The starting design is an antibody Fv that sits across the C-terminal tail of its target, large ribosomal subunit protein uL23, and a neighbouring hydrophobic patch.

Target: MEARDILKRPVITELSSEQMAEQKYTFEVDTRANKTEVKNAVETIFGVKVEKVNIMNYKGKKKRVGRYTGLTNKRRKAVVTLAEGEIELFEM

Starting design: VH: EVQLVQSGGGLVQPGRSLRLSCTASGFTRPAKLISWVRQAPGKGLEWVGFIRDKDYGYTTEYAASVKGRFTISRDDSKSIAYLQMNSLKTEDTAVYYCTRTVPLSEYWGQGTLVTVSS VL: DVVMTQSPLSLPVTPGEPASISCRSSQSVVNSKGNDRLDWYLQKPGQSPQLLIYLASFLASGVPDRFSGSGSGTDFTLKISRVEAEDVGVYYCMQSVEDKGFTFGPGTKVDIK

The predicted pose of the binder on its target:
Amino acid sequence: MEARDILKRPVITELSSEQMAEQKYTFEVDTRANKTEVKNAVETIFGVKVEKVNIMNYKGKKKRVGRYTGLTNKRRKAVVTLAEGEIELFEM
Amino acid sequence: EVQLVQSGGGLVQPGRSLRLSCTASGFTRPAKLISWVRQAPGKGLEWVGFIRDKDYGYTTEYAASVKGRFTISRDDSKSIAYLQMNSLKTEDTAVYYCTRTVPLSEYWGQGTLVTVSS
Amino acid sequence: DVVMTQSPLSLPVTPGEPASISCRSSQSVVNSKGNDRLDWYLQKPGQSPQLLIYLASFLASGVPDRFSGSGSGTDFTLKISRVEAEDVGVYYCMQSVEDKGFTFGPGTKVDIK
């Protein structure tokens, strides 16, 4: 699986923004991605070194459509801790 | 809530000056880069310049079209950025946007119109 | 100076169909770290621009999966797999190579037929 297929997008919340001060970055990732694939993808895309990856799985939410109840799409998130440095949008 | 609020635009004659302000609120991370981008009426986006953060000595870069006439500054204690526009020309007429770049994200102000006309 | 071009400049679309926008730079936009410093922005009618894609292919926060970016060096493509009504607006590519300042392309207006 290509690095671009593994990392979907960053997750920006009040909590994840505060965690960036601790070199922790939260991404939505492919539901099949493992820790090693996430680590490699982050290092490839951003040119950084990753210390560890924590994976979190989210079940789809129940949603009623007429007489049916179904689940929305499952999501997988990863909190990536860098060994050093920051992930920046633009290089200075 | 994260906001960038701009002020200071208006109508001005060629050769005069204006100062635009961009005030940030709700940010938990300092800006690594603050940029100004303009858009002439009915036209595309044009980068004007940027100012780096304290770690890079607040150094600036400018587009050739404004270099020497425009100055970007920031006051991090007040979360305000400024664009000082001197020797304005009719071709400077545009909506001016400020942007604020933080890790993994970029935020844009609402834009302010500057009209340079006799 | 880096010159950015886009094709097409106007792109009428039918909802549910794919769309593709090309961007070319007059010079390589690869930085000293080997990354393609090519970003995509969307300006919806009456709104400020918003970052859509950076590093050629990485989606910004909150951007739907139907958007994708590809390319390297001087040739780049933005794709929308299935256009929705909310996707109308003007799409700009921008080079952001360090030390050179930024340069926008001319924009591609995407509109519903």

Every structure here, and every gain, loss or neutral result, is a computational estimate, not a measurement. Binder residues carry H: (heavy chain) or L: (light chain), target residues have no prefix, and numbering is sequential along each chain.

Both chains surround the tail's Leu89, Phe90, Glu91 and Met92. CDR-H3 reaches the patch around Pro10, Phe27 and Phe46, while CDR-L2 lies along Arg4 to Ile12.

## Candidate 1: L:Arg37

In CDR-L1, L:Arg37 hydrogen-bonds to the Leu89 backbone and rests against Phe90. Would leucine in its place be worth keeping?

Prediction: No, binding declines sharply. No reliable pose emerges, but leucine cannot supply that side-chain hydrogen bond, which may anchor the tail.

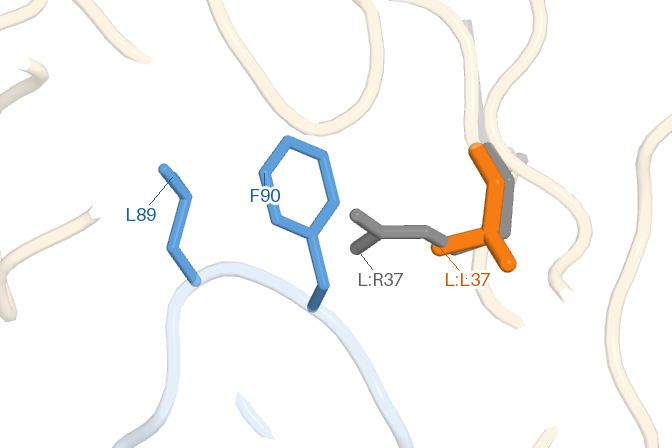
Leucine (orange) in place of L:Arg37 (gray), overlaid on the earlier pose, with target Leu89 and Phe90 (blue). Throughout, dashed lines are the polar contacts of just the one model drawn; the discussion ignores those that don't recur across predictions.

## Candidate 2: L:Ser96

L:Ser96 in CDR-L3 touches Phe90. Which way does arginine in its place shift affinity?

Prediction: Steeply downward. Arginine still meets Phe90, but L:Met94 and L:Phe102 no longer do, suggesting that the long side chain crowds the ring's pocket.

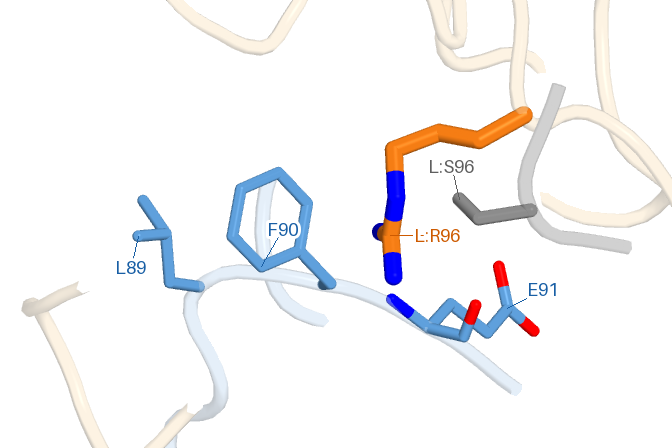
Arginine in place of L:Ser96, with Leu89, Phe90 and Glu91.

## Candidate 3: H:Leu104

H:Leu104 in CDR-H3 nestles among Pro10, Met20, Tyr25, Phe27, Phe46 and Ile87. Tyrosine in its place: keep or toss?

Prediction: Toss; binding worsens greatly. The binder cannot be placed with confidence. This greasy hollow probably has little room for a larger ring with a polar tip.

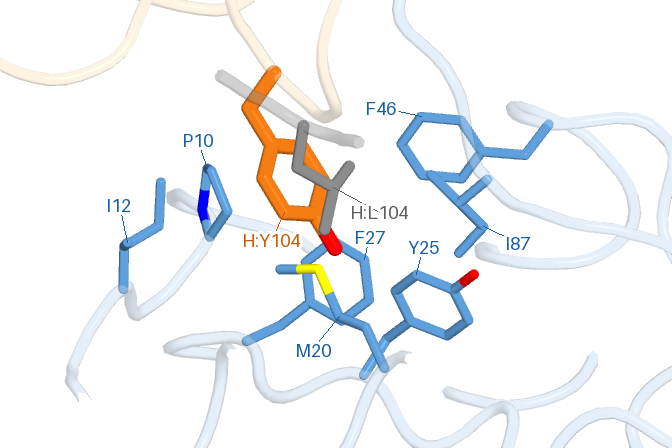
Tyrosine in place of H:Leu104, with Pro10, Met20, Phe27 and Phe46.

## Candidate 4: L:Lys33

L:Lys33 in CDR-L1 lies against Glu91. What does histidine in its place do to binding strength?

Prediction: It falls substantially. Histidine only grazes Glu88. Shorter and mostly uncharged, it may suit the acidic tail less well.

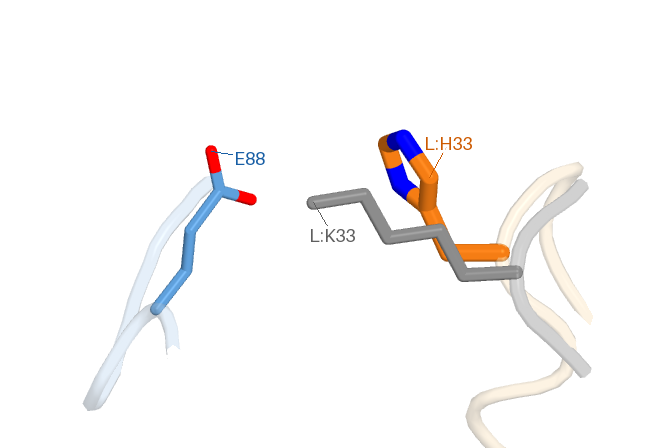
Histidine in place of L:Lys33, with Glu88 and the old binder overlaid on the new pose.

## Candidate 5: H:Arg29 and L:Lys33

H:Arg29 in CDR-H1 touches Ser17 and Met20 and forms a salt bridge with Glu86; L:Lys33 meets Glu91. True or false: tyrosine in place of H:Arg29, with aspartate in place of L:Lys33, changes binding very little.

Prediction: False; binding deteriorates badly. There is no dependable pose. Removing two positive charges and adding a negative one near the acidic tail is a plausible cause, though neither edit is isolated.

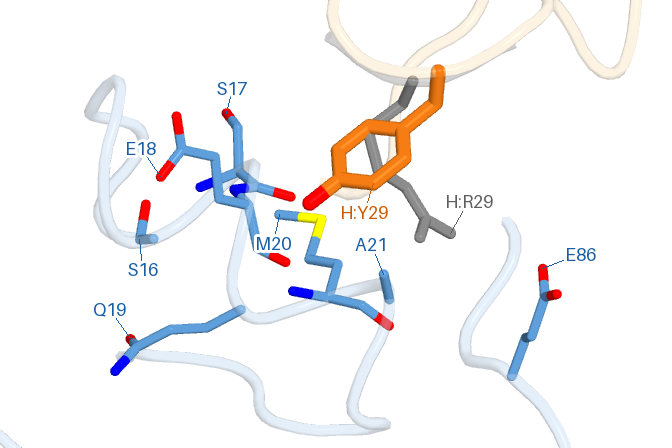
Tyrosine in place of H:Arg29, overlaid on the earlier pose, with Ser17, Met20 and Glu86.

## Candidate 6: L:Tyr54

The framework residue L:Tyr54 presses on Leu89. Is phenylalanine in its place worth adopting?

Prediction: Yes, binding improves, and the edit enters the working design. The ring still meets Leu89, while H:Leu104 loses Tyr25 and H:Glu106 loses Leu89. These contacts do not explain the gain; perhaps the ring is easier to bury without its hydroxyl.

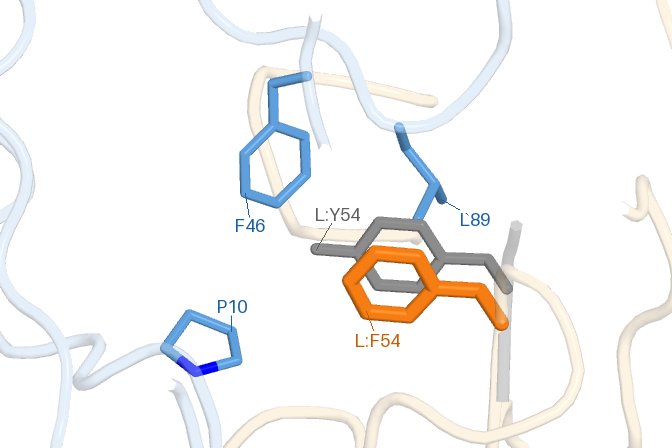
Phenylalanine in place of L:Tyr54, with Pro10, Phe46 and Leu89.

## Candidate 7: L:Asn31

In the working design, L:Asn31 of CDR-L1 hydrogen-bonds to Glu91. Where does affinity go with isoleucine in its place?

Prediction: Far down. No trustworthy pose results. Isoleucine lacks the amide, so Glu91 probably loses a useful polar partner.

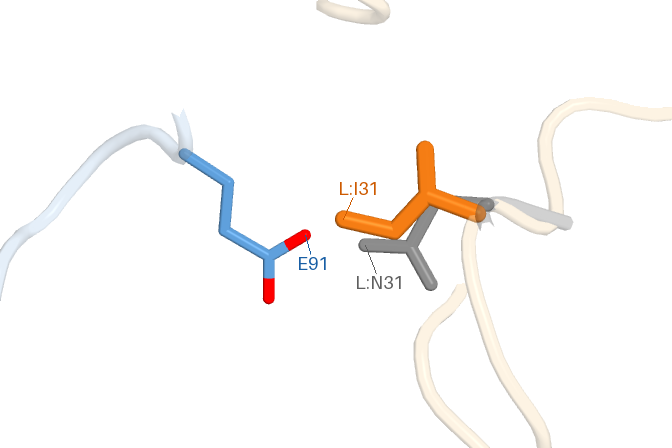
Isoleucine in place of L:Asn31, overlaid on the earlier pose, with Glu91.

## Candidate 8: H:Ser105

H:Ser105 in CDR-H3 just brushes Ile12 and Leu89. Proline in its place: keep or toss?

Prediction: Toss; binding is much weaker. Proline leans on Ile12, but neighbouring H:Leu104 trades Phe46 and Ile87 for Met20. A stiffened backbone may pull that leucine out of position.

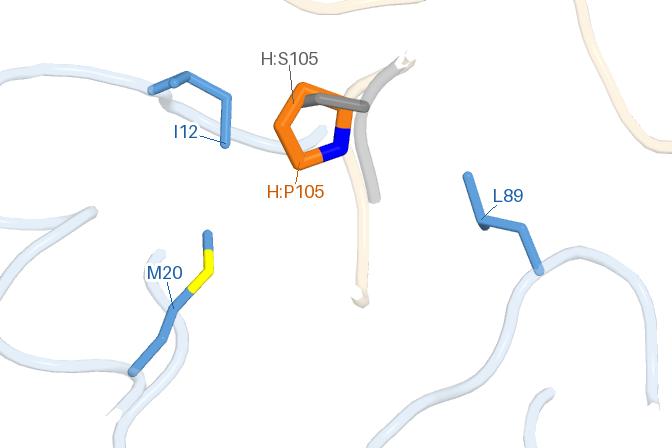
Proline in place of H:Ser105, with Ile12, Met20 and Leu89.

## Candidate 9: H:Leu33

H:Leu33 in CDR-H1 contacts Met92. How does phenylalanine in its place affect binding strength?

Prediction: It is essentially unaffected, and leucine stays. The ring reaches Phe90, Glu91 and Met92, but the salt bridge from H:Lys32 to Glu88 disappears, possibly offsetting the extra packing.

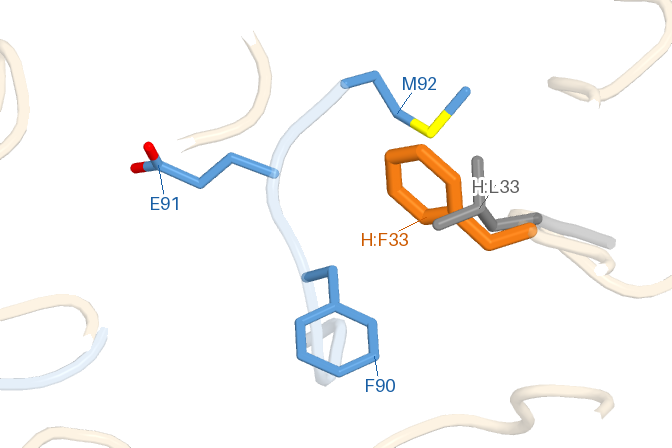
Phenylalanine in place of H:Leu33, with Phe90, Glu91 and Met92.

## Candidate 10: L:Ser61 and L:Phe102

L:Ser61 in CDR-L2 hydrogen-bonds to the backbones of Pro10 and Ile12, and L:Phe102 in CDR-L3 touches Phe90. True or false: tyrosine in place of L:Ser61, with leucine in place of L:Phe102, hardly alters binding.

Prediction: False; binding weakens. Tyrosine lies against Val11 and Ile12 without those hydrogen bonds, and leucine meets Met92 instead of Phe90. Either loss could be responsible.

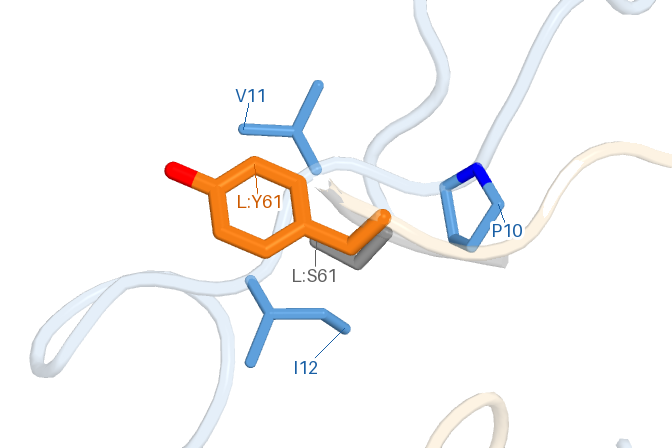
Tyrosine in place of L:Ser61, with Pro10, Val11 and Ile12.

## Candidate 11: L:Leu55

L:Leu55 in CDR-L2 hydrogen-bonds to Arg4 through its own backbone. Would isoleucine in its place be worth keeping?

Prediction: Not especially; binding barely changes, and leucine remains. The bond persists, presumably because it does not depend on the side chain.

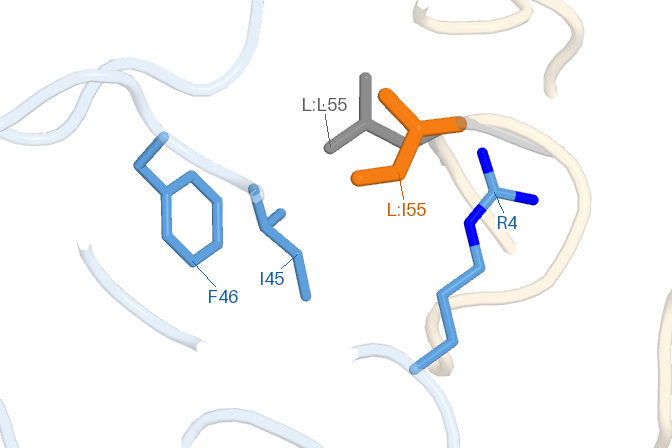
Isoleucine in place of L:Leu55, with Arg4, Ile45 and Phe46.

## Candidate 12: H:Pro103

H:Pro103 in CDR-H3 rests on Met20. In which direction does arginine in its place move affinity?

Prediction: Upward, and the edit joins the working design. Arginine contacts Met20, Tyr25 and Glu86, and hydrogen-bonds to Gln23, Tyr25 and the Met20 backbone. Its own backbone bonds to Glu88 and the Leu89 backbone. Proline offers neither this reach nor a backbone NH, and the new bonds likely outweigh the salt bridges H:Lys32 loses with Glu86 and Glu88.

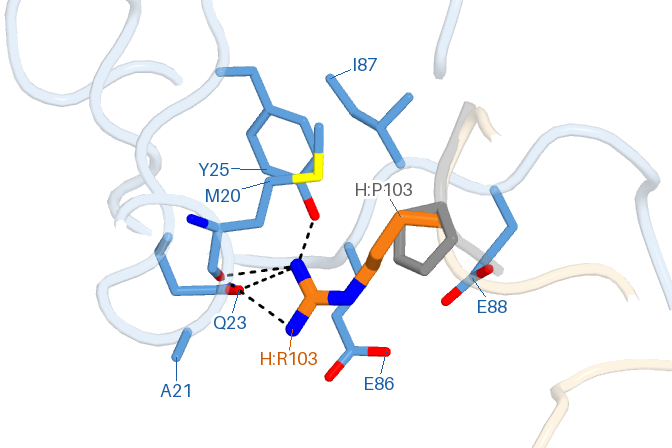
Arginine in place of H:Pro103, with Met20, Gln23, Tyr25, Glu86 and Glu88.

## Candidate 13: L:Phe58 and L:Glu98

L:Phe58 in CDR-L2 touches Arg4, Leu7 and Ile45, while L:Glu98 in CDR-L3 sits near the likewise negative Glu91. Isoleucine in place of L:Phe58, with lysine in place of L:Glu98: keep or toss?

Prediction: Keep; binding improves, and both edits carry forward. Isoleucine retains only Ile45. Lysine lies against Glu91 and Met92 and bonds to Glu91 through its backbone, while L:Lys33 loses its salt bridge there. Relief of charge repulsion may help, but neither edit can be credited alone.

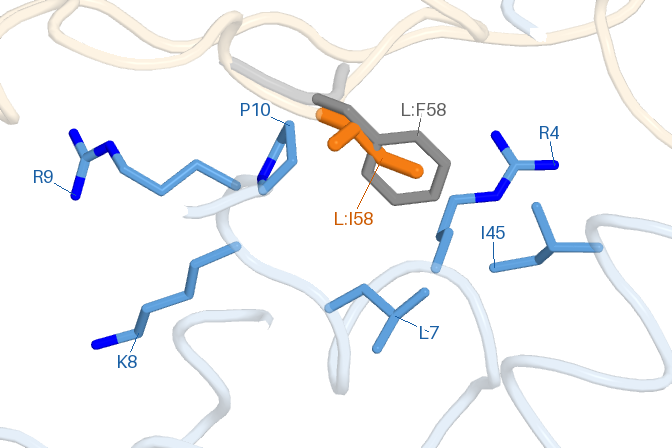
Isoleucine in place of L:Phe58, with Arg4, Leu7 and Ile45.

## Candidate 14: H:Tyr56

H:Tyr56 in CDR-H2 borders Met92. What impact does asparagine in its place have on binding strength?

Prediction: Hardly any, so tyrosine stays. Asparagine also touches Met92, suggesting that this contact needs no aromatic ring.

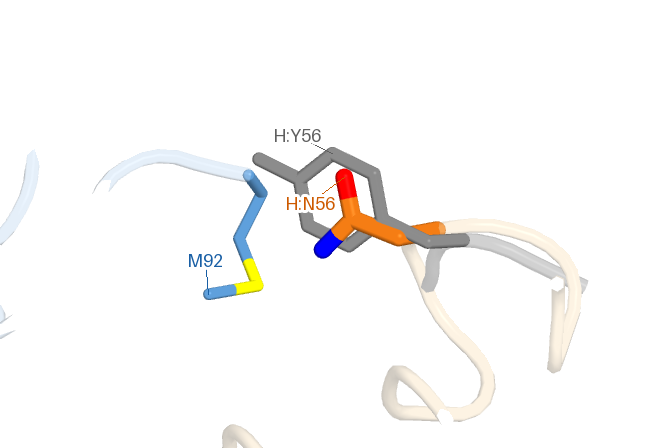
Asparagine in place of H:Tyr56, with Met92.

## Candidate 15: H:Thr101 and H:Glu106

In CDR-H3, H:Thr101 contacts Phe90 and H:Glu106 contacts Leu89. True or false: leucine in place of H:Thr101, with lysine in place of H:Glu106, leaves binding much the same.

Prediction: False; binding deteriorates. Leucine meets Leu89 and Phe90, and lysine meets Phe90, but H:Arg103 loses its hydrogen bonds to Met20 and Tyr25. Together the edits may shift the loop.

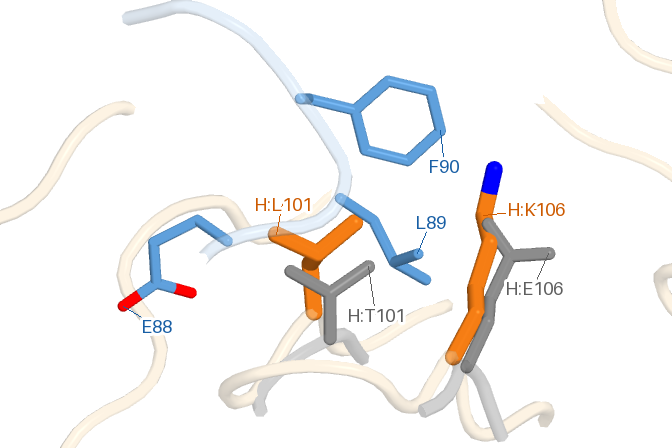
Leucine in place of H:Thr101 and lysine in place of H:Glu106, with Glu88, Leu89 and Phe90.

## The resulting design

Candidate 13 is the best overall, predicted to bind far better than the start, with a confidently modelled interface. It carries phenylalanine in place of L:Tyr54, arginine in place of H:Pro103, isoleucine in place of L:Phe58 and lysine in place of L:Glu98.

Final design: VH: EVQLVQSGGGLVQPGRSLRLSCTASGFTRPAKLISWVRQAPGKGLEWVGFIRDKDYGYTTEYAASVKGRFTISRDDSKSIAYLQMNSLKTEDTAVYYCTRTVRLSEYWGQGTLVTVSS VL: DVVMTQSPLSLPVTPGEPASISCRSSQSVVNSKGNDRLDWYLQKPGQSPQLLIFLASILASGVPDRFSGSGSGTDFTLKISRVEAEDVGVYYCMQSVKDKGFTFGPGTKVDIK

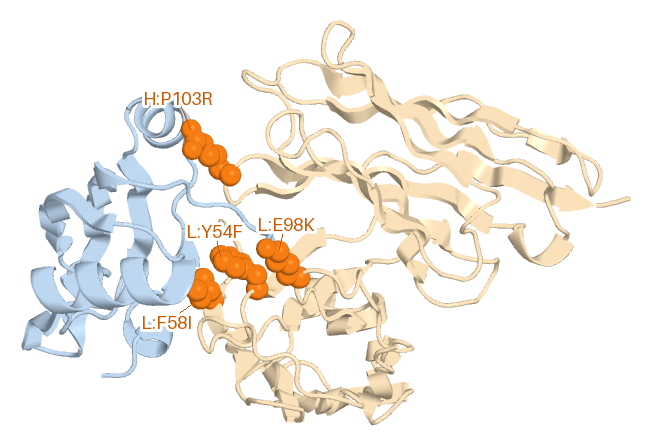
The final complex, with the target pale blue, the binder pale orange and the changed side chains as orange spheres.

## What this target wants

The predictions favor snug hydrophobic packing: H:Leu104 in the hollow by Pro10, Phe27 and Phe46, L:Phe54 against Leu89, and a small residue such as L:Ser96 that leaves Phe90 room beside L:Met94 and L:Phe102.

Around that core they favor hydrogen-bond donors. L:Arg37, H:Arg103 and probably L:Ser61 hold the target's backbone, and L:Asn31 partners Glu91. Positive charge seems to suit the acidic tail's surroundings, although the evidence for L:Lys98 comes from a paired edit. H:Leu33, H:Tyr56 and L:Leu55 each tolerate the one replacement tried.

They disfavor extra bulk at H:Leu104 or L:Ser96, proline at H:Ser105, histidine at L:Lys33, and hydrophobic replacements for L:Arg37 or L:Asn31. Added packing appears not to pay when it costs existing hydrogen bonds.